The binder in this example, a nanobody of 126 residues, came to cover a surface of helices and adjoining loops, where nonpolar side chains lay among small polar residues and charges of both signs. That surface belonged to an anti-sigma factor antagonist from Actinomycetota.

The target sequence was: MQLDVQRYARDTCVVLAVLGELDLAGAPRLRQSVVSETATGIRHLVLDLTAVDFIDSTGLGVVVGALRRLRAHDAELSVVCPEQRIRRVFEMCDLDRVFTLHETVDDAVSARESV

The starting binder was: EVQLVESGGGLVQPGGSLRLSCAASGFSLNDGHPIHWVRRAPGKGEELVARIFPLADFTYYADSVKGRFTISADISKNTAYLQMNSLRVEDTAVYYCARGKVSAGGRGPGLYLDHWGQGTLVTVSS

Computed backbone of the complex, before any changes:
Amino acid sequence: MQLDVQRYARDTCVVLAVLGELDLAGAPRLRQSVVSETATGIRHLVLDLTAVDFIDSTGLGVVVGALRRLRAHDAELSVVCPEQRIRRVFEMCDLDRVFTLHETVDDAVSARESV
Amino acid sequence: EVQLVESGGGLVQPGGSLRLSCAASGFSLNDGHPIHWVRRAPGKGEELVARIFPLADFTYYADSVKGRFTISADISKNTAYLQMNSLRVEDTAVYYCARGKVSAGGRGPGLYLDHWGQGTLVTVSS
């Protein structure tokens, strides 16, 4: 099954909901979506990995690259990853200290809006 | 075909410096694969020395080399480097460049080095 990326807005955030396998085959699709969104001048992007079934080094690289891209544009990236099975890839690479991994999109959006 | 070719090894005195290179082919360092330097001293097992995610410039160092060694990558040359400063006799080893593969989901997490170079010898001796 190829990767799908569904875009929608929540308050002042753009959410990219990622579905399927985030690997060598799927990574370009997500990378292109992130580049497109940063070009529009957004201040907060949410990557929702709830429906991701598999992630490898290539997919992780896209997520890490997205963070660096948004920070270079003075924007925020939030990651939603409720499944421990998928969270493990971040932990194995010591990236759970770099990302705040949220349980839900609501949590990710609320963290942006807190005083 | 994925290949990694190390170079830059040699004989150096304690306190000296060397820079190792790892030329990659068959894949791009811009694909997000972590690149590792691993060393094997005579009669000893393998030690992970350093790791980099080239796309994000995130690095890891073993405690034994922290502050002395620097891993880097040049995406345009598709090459990773290990700058080794303040070398000690205990740094004597064959140094290997290796590509990492991590994964999660499916049948569970996986972490392994799927492609290795042939190694380059570093000898630190008076």
């Amino acid at each position: 099954m190829q990767l799908d990326v569904q875009r929608y807005a929540r308050d002042t955030c753009v959410v990219l909901a990622v579905l399927g396998e985030l690997d060598l085959a799927g990574a370009p699709r997500l990378r292109q979506s992130v580049v497109s969104e940063t070009a529009t001048g957004i201040r907060h992007l949410v990557l929702d990995l709830t429906a991701v079934d598999f992630i490898d080094s290539t997919g992780l690289g896209v997520v890490v690259g997205a963070l660096r891209r948004l920070r270079a544009h003075d924007a925020e990236l939030s990651v939603v990853c409720p499944e421990q099975r998928i969270r493990r890839v971040f932990e194995m690479c010591d990236l759970d200290r770099v990302f705040t991994l949220h349980e839900t999109v609501d949590d990710a959006v609320s963290a942006r809006e807190s005083v | 075909e994925v290949q990694l070719v190390e170079s830059g090894g040699g004989l150096v005195q304690p306190g000296g410096s060397l820079r190792l290179s790892c030329a990659a082919s068959g894949f791009s360092l811009n694909d997000g694969h972590p690149i590792h330097w691993v060393r094997r001293a005579p009669g000893k097992g393998e030690e992970l020395v350093a790791r980099i995610f080239p796309l994000a410039d995130f690095t890891y160092y073993a405690d034994s080399v922290k502050g002395r060694f620097t891993i880097s990558a040049d995406i345009s040359k598709n090459t990773a480097y290990l700058q080794m400063n303040s070398l000690r006799v205990e740094d004597t080893a064959v140094y290997y460049c290796a590509r990492g593969k991590v994964s999660a989901g499916g049948r569970g997490p996986g972490l392994y080095l799927d492609h290795w170079g042939q190694g380059t010898l570093v000898t630190v001796s008076s």

All structures here were predicted, and all binding outcomes were computed from them rather than measured. Residues were numbered sequentially along each chain, not by an antibody scheme. Each candidate was built from the best design so far, called the parent sequence, and compared with it. Substitutions were made only in the binder, whose recognition loops are CDR1, CDR2 and CDR3.

The first candidate combined R to I at position 51 in CDR2 with V to K at position 102 in CDR3. Per the model, binding moved downward relative to the parent sequence. The pair removed a positive charge from one loop and added one to another, each time in exchange with a branched nonpolar side chain. Neither the starting binder nor this candidate could be placed reliably on the target, so no contact explained the loss, and neither substitution could be blamed alone. Both were discarded.

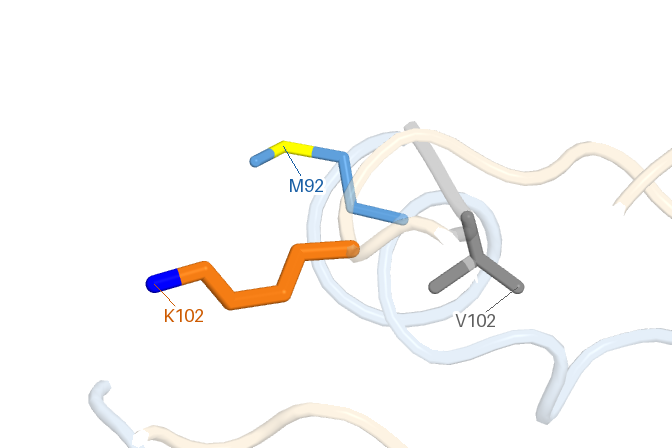
V to K at position 102 is shown near target M92, with the old binder laid onto the new pose, the old side chain in gray, the new one in orange and the target residue in blue. Only one of the repeated predictions is pictured each time, with dashes for its possible hydrogen bonds; the description keeps to bonds found in a majority of the models.

The predicted verdict on P to A at position 109, in CDR3, was essentially unchanged binding. Alanine frees the backbone from the constraint of the proline ring and restores an amide hydrogen. The binder's placement was uncertain with either residue, and the parent sequence kept its proline.

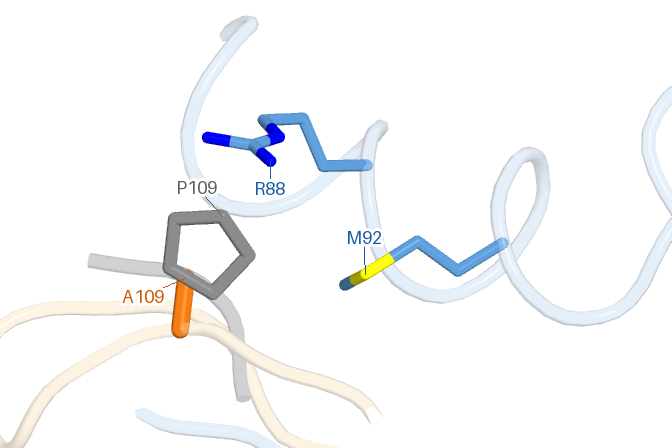
P to A at position 109 is shown with target R88 and M92.

With G to N at position 32 in CDR1, computed binding went down against the parent sequence. Glycine allows tight turns and close approaches that a side chain can obstruct, so asparagine may have cost flexibility or space. There was no dependable pose to confirm this, and G32 stayed.

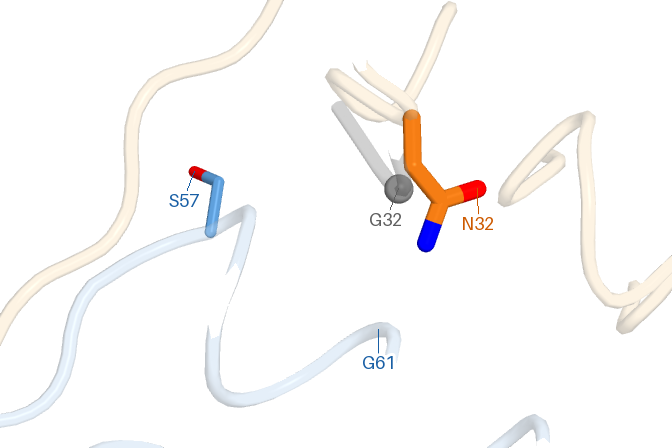
G to N at position 32 is shown with target S57 and G61.

The candidate carrying L to T at position 55, in CDR2, was predicted to be a weaker binder than the parent sequence. Threonine is shorter and more polar than leucine and offers less nonpolar surface to bury. That was a possible cause, although neither complex was defined well enough to reveal a lost contact. Leucine was retained.

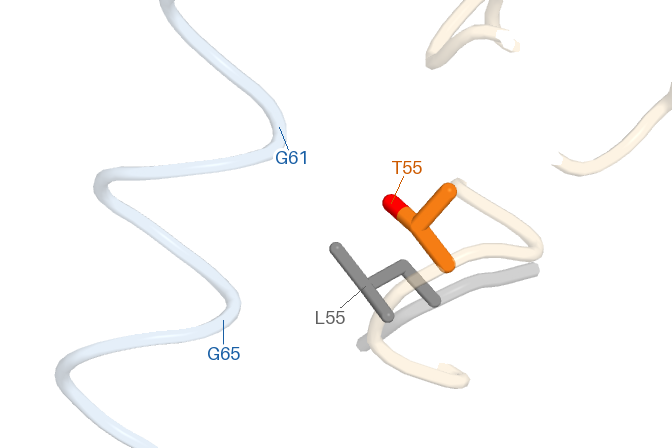
L to T at position 55 is shown with target G61 and G65.

A to R at position 104, when placed in the parent sequence, shifted modelled binding unfavorably. A methyl group in CDR3 became a long, positively charged side chain, which needs more room and either water or a polar partner. With the binding geometry unresolved before and after, the effects of size and charge could not be separated. Alanine remained.

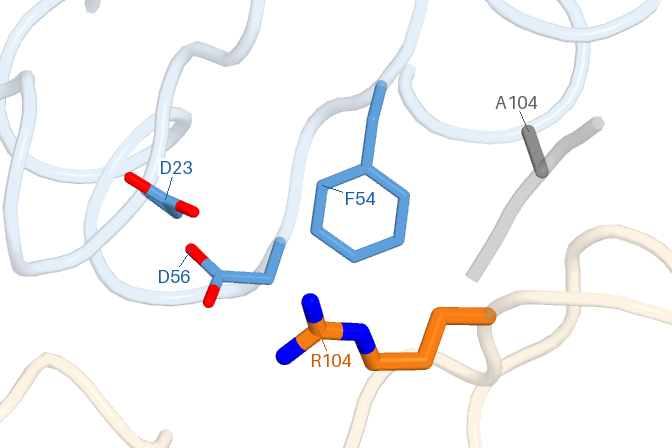
A to R at position 104 is shown with target D23, F54 and D56, with the old binder laid onto the new pose.

P to Y at position 34 together with A to Y at position 56 came out weaker than the parent sequence in the prediction. These substitutions put large aromatic rings in place of compact residues in CDR1 and CDR2, respectively. No trustworthy contacts were available to show whether one or both caused the decline, and neither was kept.

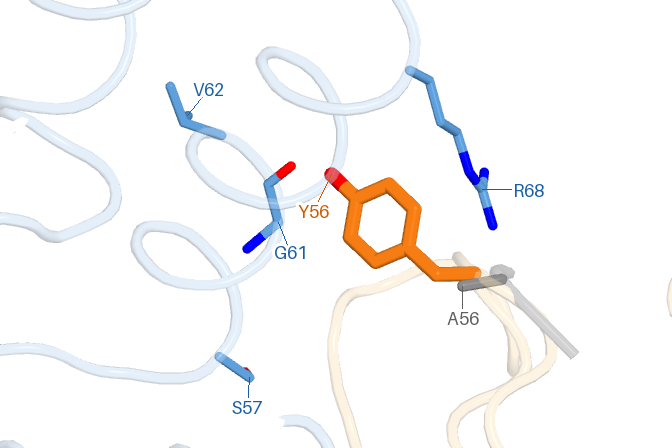
A to Y at position 56 is shown with target S57, G61, V62 and R68, with the old binder laid onto the new pose.

After L to I at position 111 in CDR3, the model's estimate of binding moved downward. The two residues are nonpolar isomers, but isoleucine branches closer to the backbone and favors different conformations. Shape may therefore have mattered, though the binder still lacked a settled position on the target. The parent sequence stood.

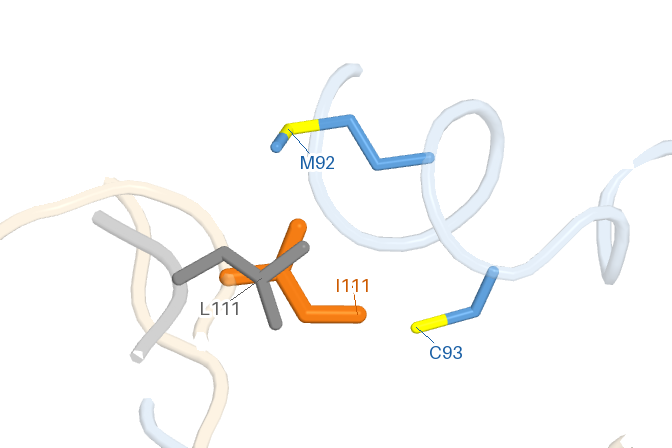
L to I at position 111 is shown with target M92 and C93.

The computed verdict on G to D at position 100 with L to V at position 111, both in CDR3, was reduced binding. Valine branches near the backbone as isoleucine does, so the result was consistent with a preference for leucine. The new charge and lost flexibility at position 100 could equally have been responsible, and the uncertain poses could not decide the matter. The pair was dropped.

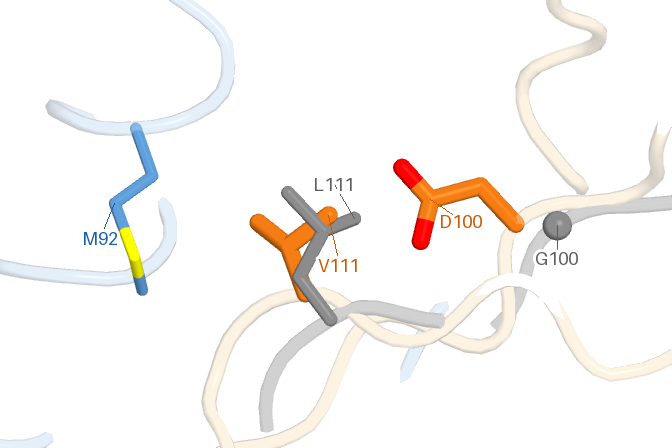
L to V at position 111 and G to D at position 100 are shown with target M92.

With F to I at position 58 in CDR2, predicted binding rose far above that of the parent sequence. For the first time the binder took up a well-defined position, with its I58 lying against target D94 and V98. A smaller aliphatic side chain may have fitted beside the valine and the aspartate more easily than a broad, rigid ring. This remained an inference, since F58 had no reliable contacts for comparison. The candidate became the parent sequence.

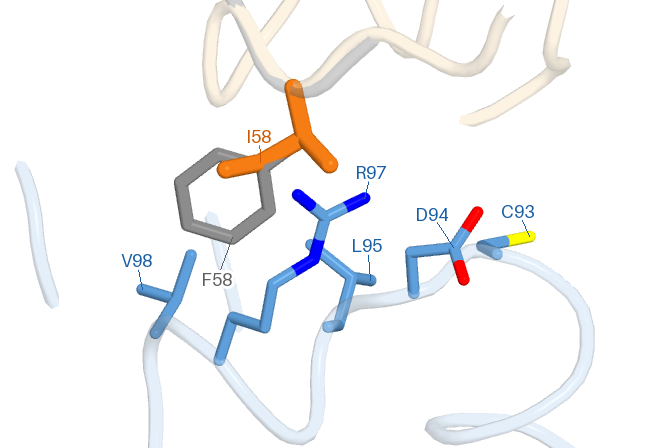
F to I at position 58 is shown with target C93, D94, L95, R97 and V98, with the old binder laid onto the new pose.

The candidate with L to D at position 55 was built from this new parent sequence and was modelled as by far the weaker binder. In CDR2, L55 had rested against G61, V64 and R68 of a target helix, and its backbone had formed a hydrogen bond to R68. With aspartate, the model could no longer place the binder with confidence. Although a nearby arginine might seem to invite an acid, the glycine and valine presented a nonpolar surface on which a carboxylate was probably costly to bury. The earlier result with threonine fitted this reading, and L55 stayed.

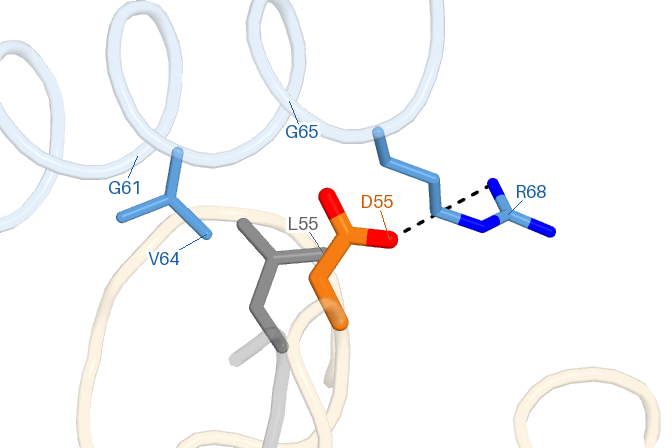
L to D at position 55 is shown with target G61, V64, G65 and R68.

D to S at position 31 in CDR1 and G to A at position 110 in CDR3, when placed together in the parent sequence, shifted predicted binding favorably. Binder D31 had only grazed target S57, T58 and G61, and S31 made no persistent contact. Position 110 brushed target M92 both before and after. Elsewhere, the backbone of binder G32 gained a hydrogen bond to target S57, while binder V102 lost its packing against M92. Removing a charge or stiffening CDR3 may have helped the loops settle, but the substituted residues' own contacts did not explain the gain, and neither could take sole credit. Both were carried forward.

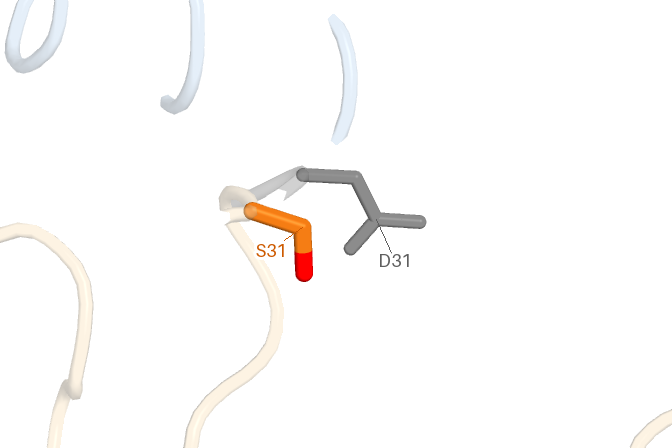
D to S at position 31 is shown, with no target residue close enough to be drawn.

H to Y at position 33, in CDR1, was computed to be about equivalent to the parent sequence. Either ring lay against target S57, and tyrosine added a hydrogen bond to target T58. A backbone hydrogen bond also appeared between binder G105 and target R85. These additions brought no evident benefit, perhaps because interface hydrogen bonds replace ones already made with water. The parent sequence kept H33.

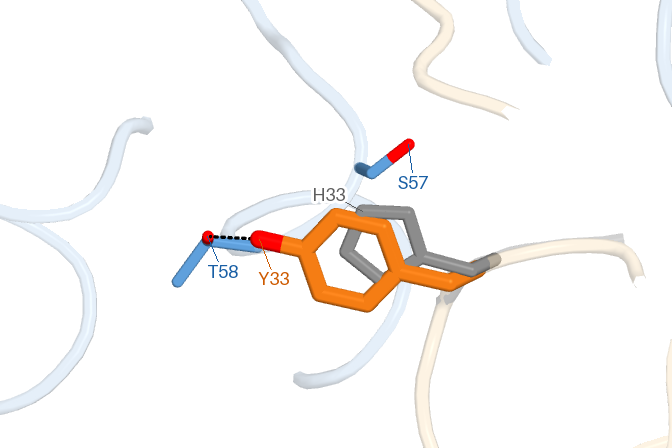
H to Y at position 33 is shown with target S57 and T58.

After G to T at position 32 and L to Q at position 55, modelled binding moved sharply downward. In the parent sequence, the G32 backbone had bonded to target S57, while L55 had covered target G61, V64 and R68. The candidate had no reliable pose. Threonine may have crowded the close approach of CDR1, and glutamine may have been too polar for the helix surface. Both ideas agreed with earlier substitutions at these positions, but their shares of the loss were unknown. Neither change was kept.

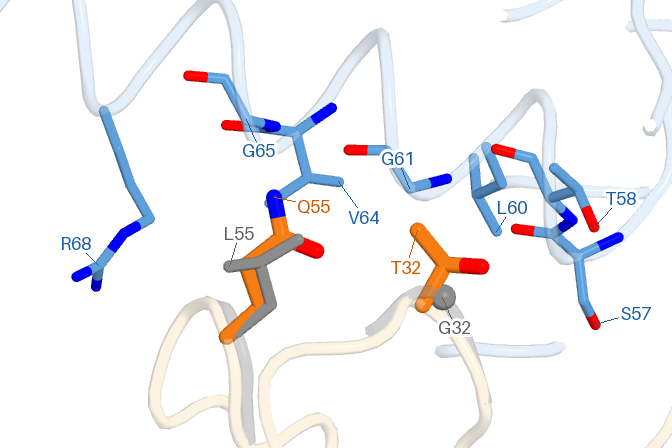
L to Q at position 55 and G to T at position 32 are shown with target residues including S57, G61, V64 and R68, with the candidate laid onto the earlier design's pose.

P to A at position 109 was tried again, now in the parent sequence containing S31, I58 and A110, and the predicted verdict was improved binding. Alanine sat against target R88 and M92, as proline had. The differences lay elsewhere in CDR3: the G105 backbone gained a hydrogen bond to target R85, and L111 gained packing against target M92. In exchange, binder A104 lost contact with target V89, and binder G106 lost a backbone hydrogen bond with target D53. Removing the ring probably let the loop rearrange. A substitution that had been neutral in the starting binder thus helped in a different background, and it was carried forward.

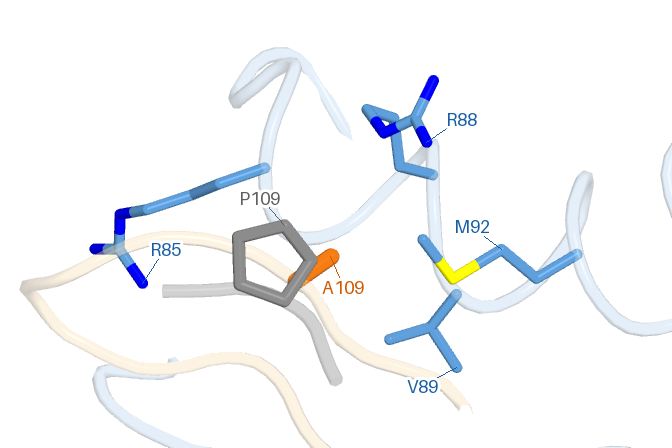
P to A at position 109 is shown with target R85, R88, V89 and M92.

With G to L at position 32 in CDR1 and S to L at position 103 in CDR3, computed binding fell far below that of the parent sequence. Binder G32 had supplied its backbone hydrogen bond to target S57, and binder S103 had nestled against target F54 and D56. With the leucines, the complex was no longer well defined. Excess bulk was a plausible cause at either site, although position 103 was never changed alone. The candidate was set aside.

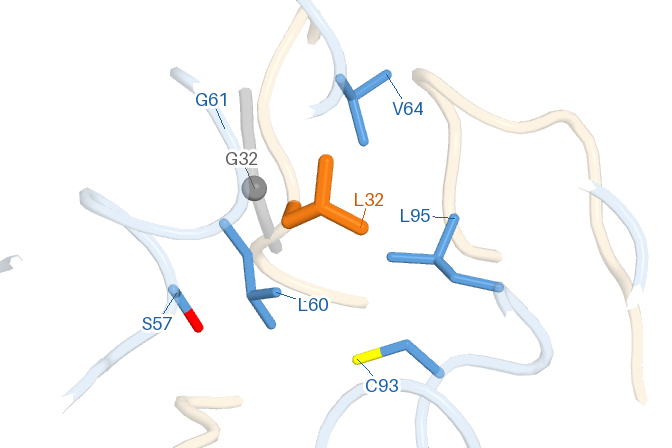
G to L at position 32 is shown with target S57, L60, G61, V64, C93 and L95.

The best design therefore carried D to S at position 31, F to I at position 58, P to A at position 109 and G to A at position 110. It was predicted to bind far better than the starting binder, through a confidently modelled interface.

Its sequence was: EVQLVESGGGLVQPGGSLRLSCAASGFSLNSGHPIHWVRRAPGKGEELVARIFPLADITYYADSVKGRFTISADISKNTAYLQMNSLRVEDTAVYYCARGKVSAGGRGAALYLDHWGQGTLVTVSS

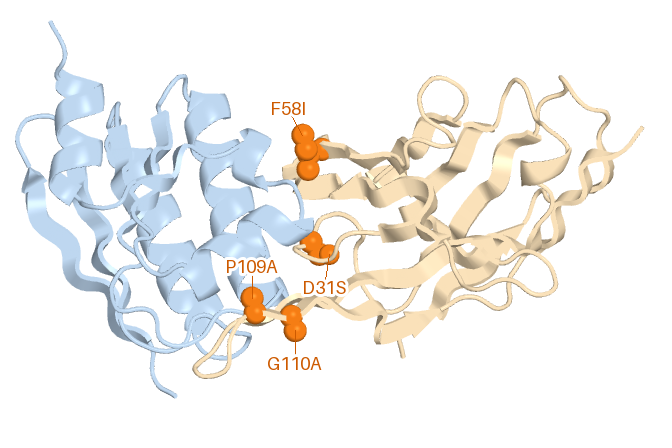
The whole final complex is shown with the target in pale blue, the binder in pale orange and the side chains that differ from the start as orange spheres.

Against this target, the predictions favored a CDR2 with nonpolar side chains of suitable shape. Isoleucine at position 58, against target D94, R97 and V98, gave the only large gain, and leucine at position 55 covered target G61, V64 and R68. Binder F53 lay against target L60, V64, C93 and L95, although its importance was never tested. Polar contacts accompanied this packing: binder R51 formed a salt bridge with target D94, the binder T59 backbone bonded to target R97, and N30 of CDR1 bonded to target R68.

In CDR1 and CDR3, the predictions favored compact residues where the backbone met the target. Binder G32 and V102 made backbone hydrogen bonds to target S57, as did binder A104 to target I55 and binder G105 to target R85. V102 also packed against target V89 and C93. Once the other retained substitutions were present, alanine was preferred at position 109, where it joined L111 against target M92.

The predictions argued against polar or acidic replacements for binder L55, against adding a side chain at position 32, and against phenylalanine at 58, arginine at 104 and branching near the backbone at 111. The substitutions at positions 34, 51, 56, 100, 102 and 103 were disfavored only in pairs, so the case for avoiding each was less certain. Overall, the modelled surface favored well-fitted nonpolar side chains over its helices and small residues where the binder's backbone needed to come close.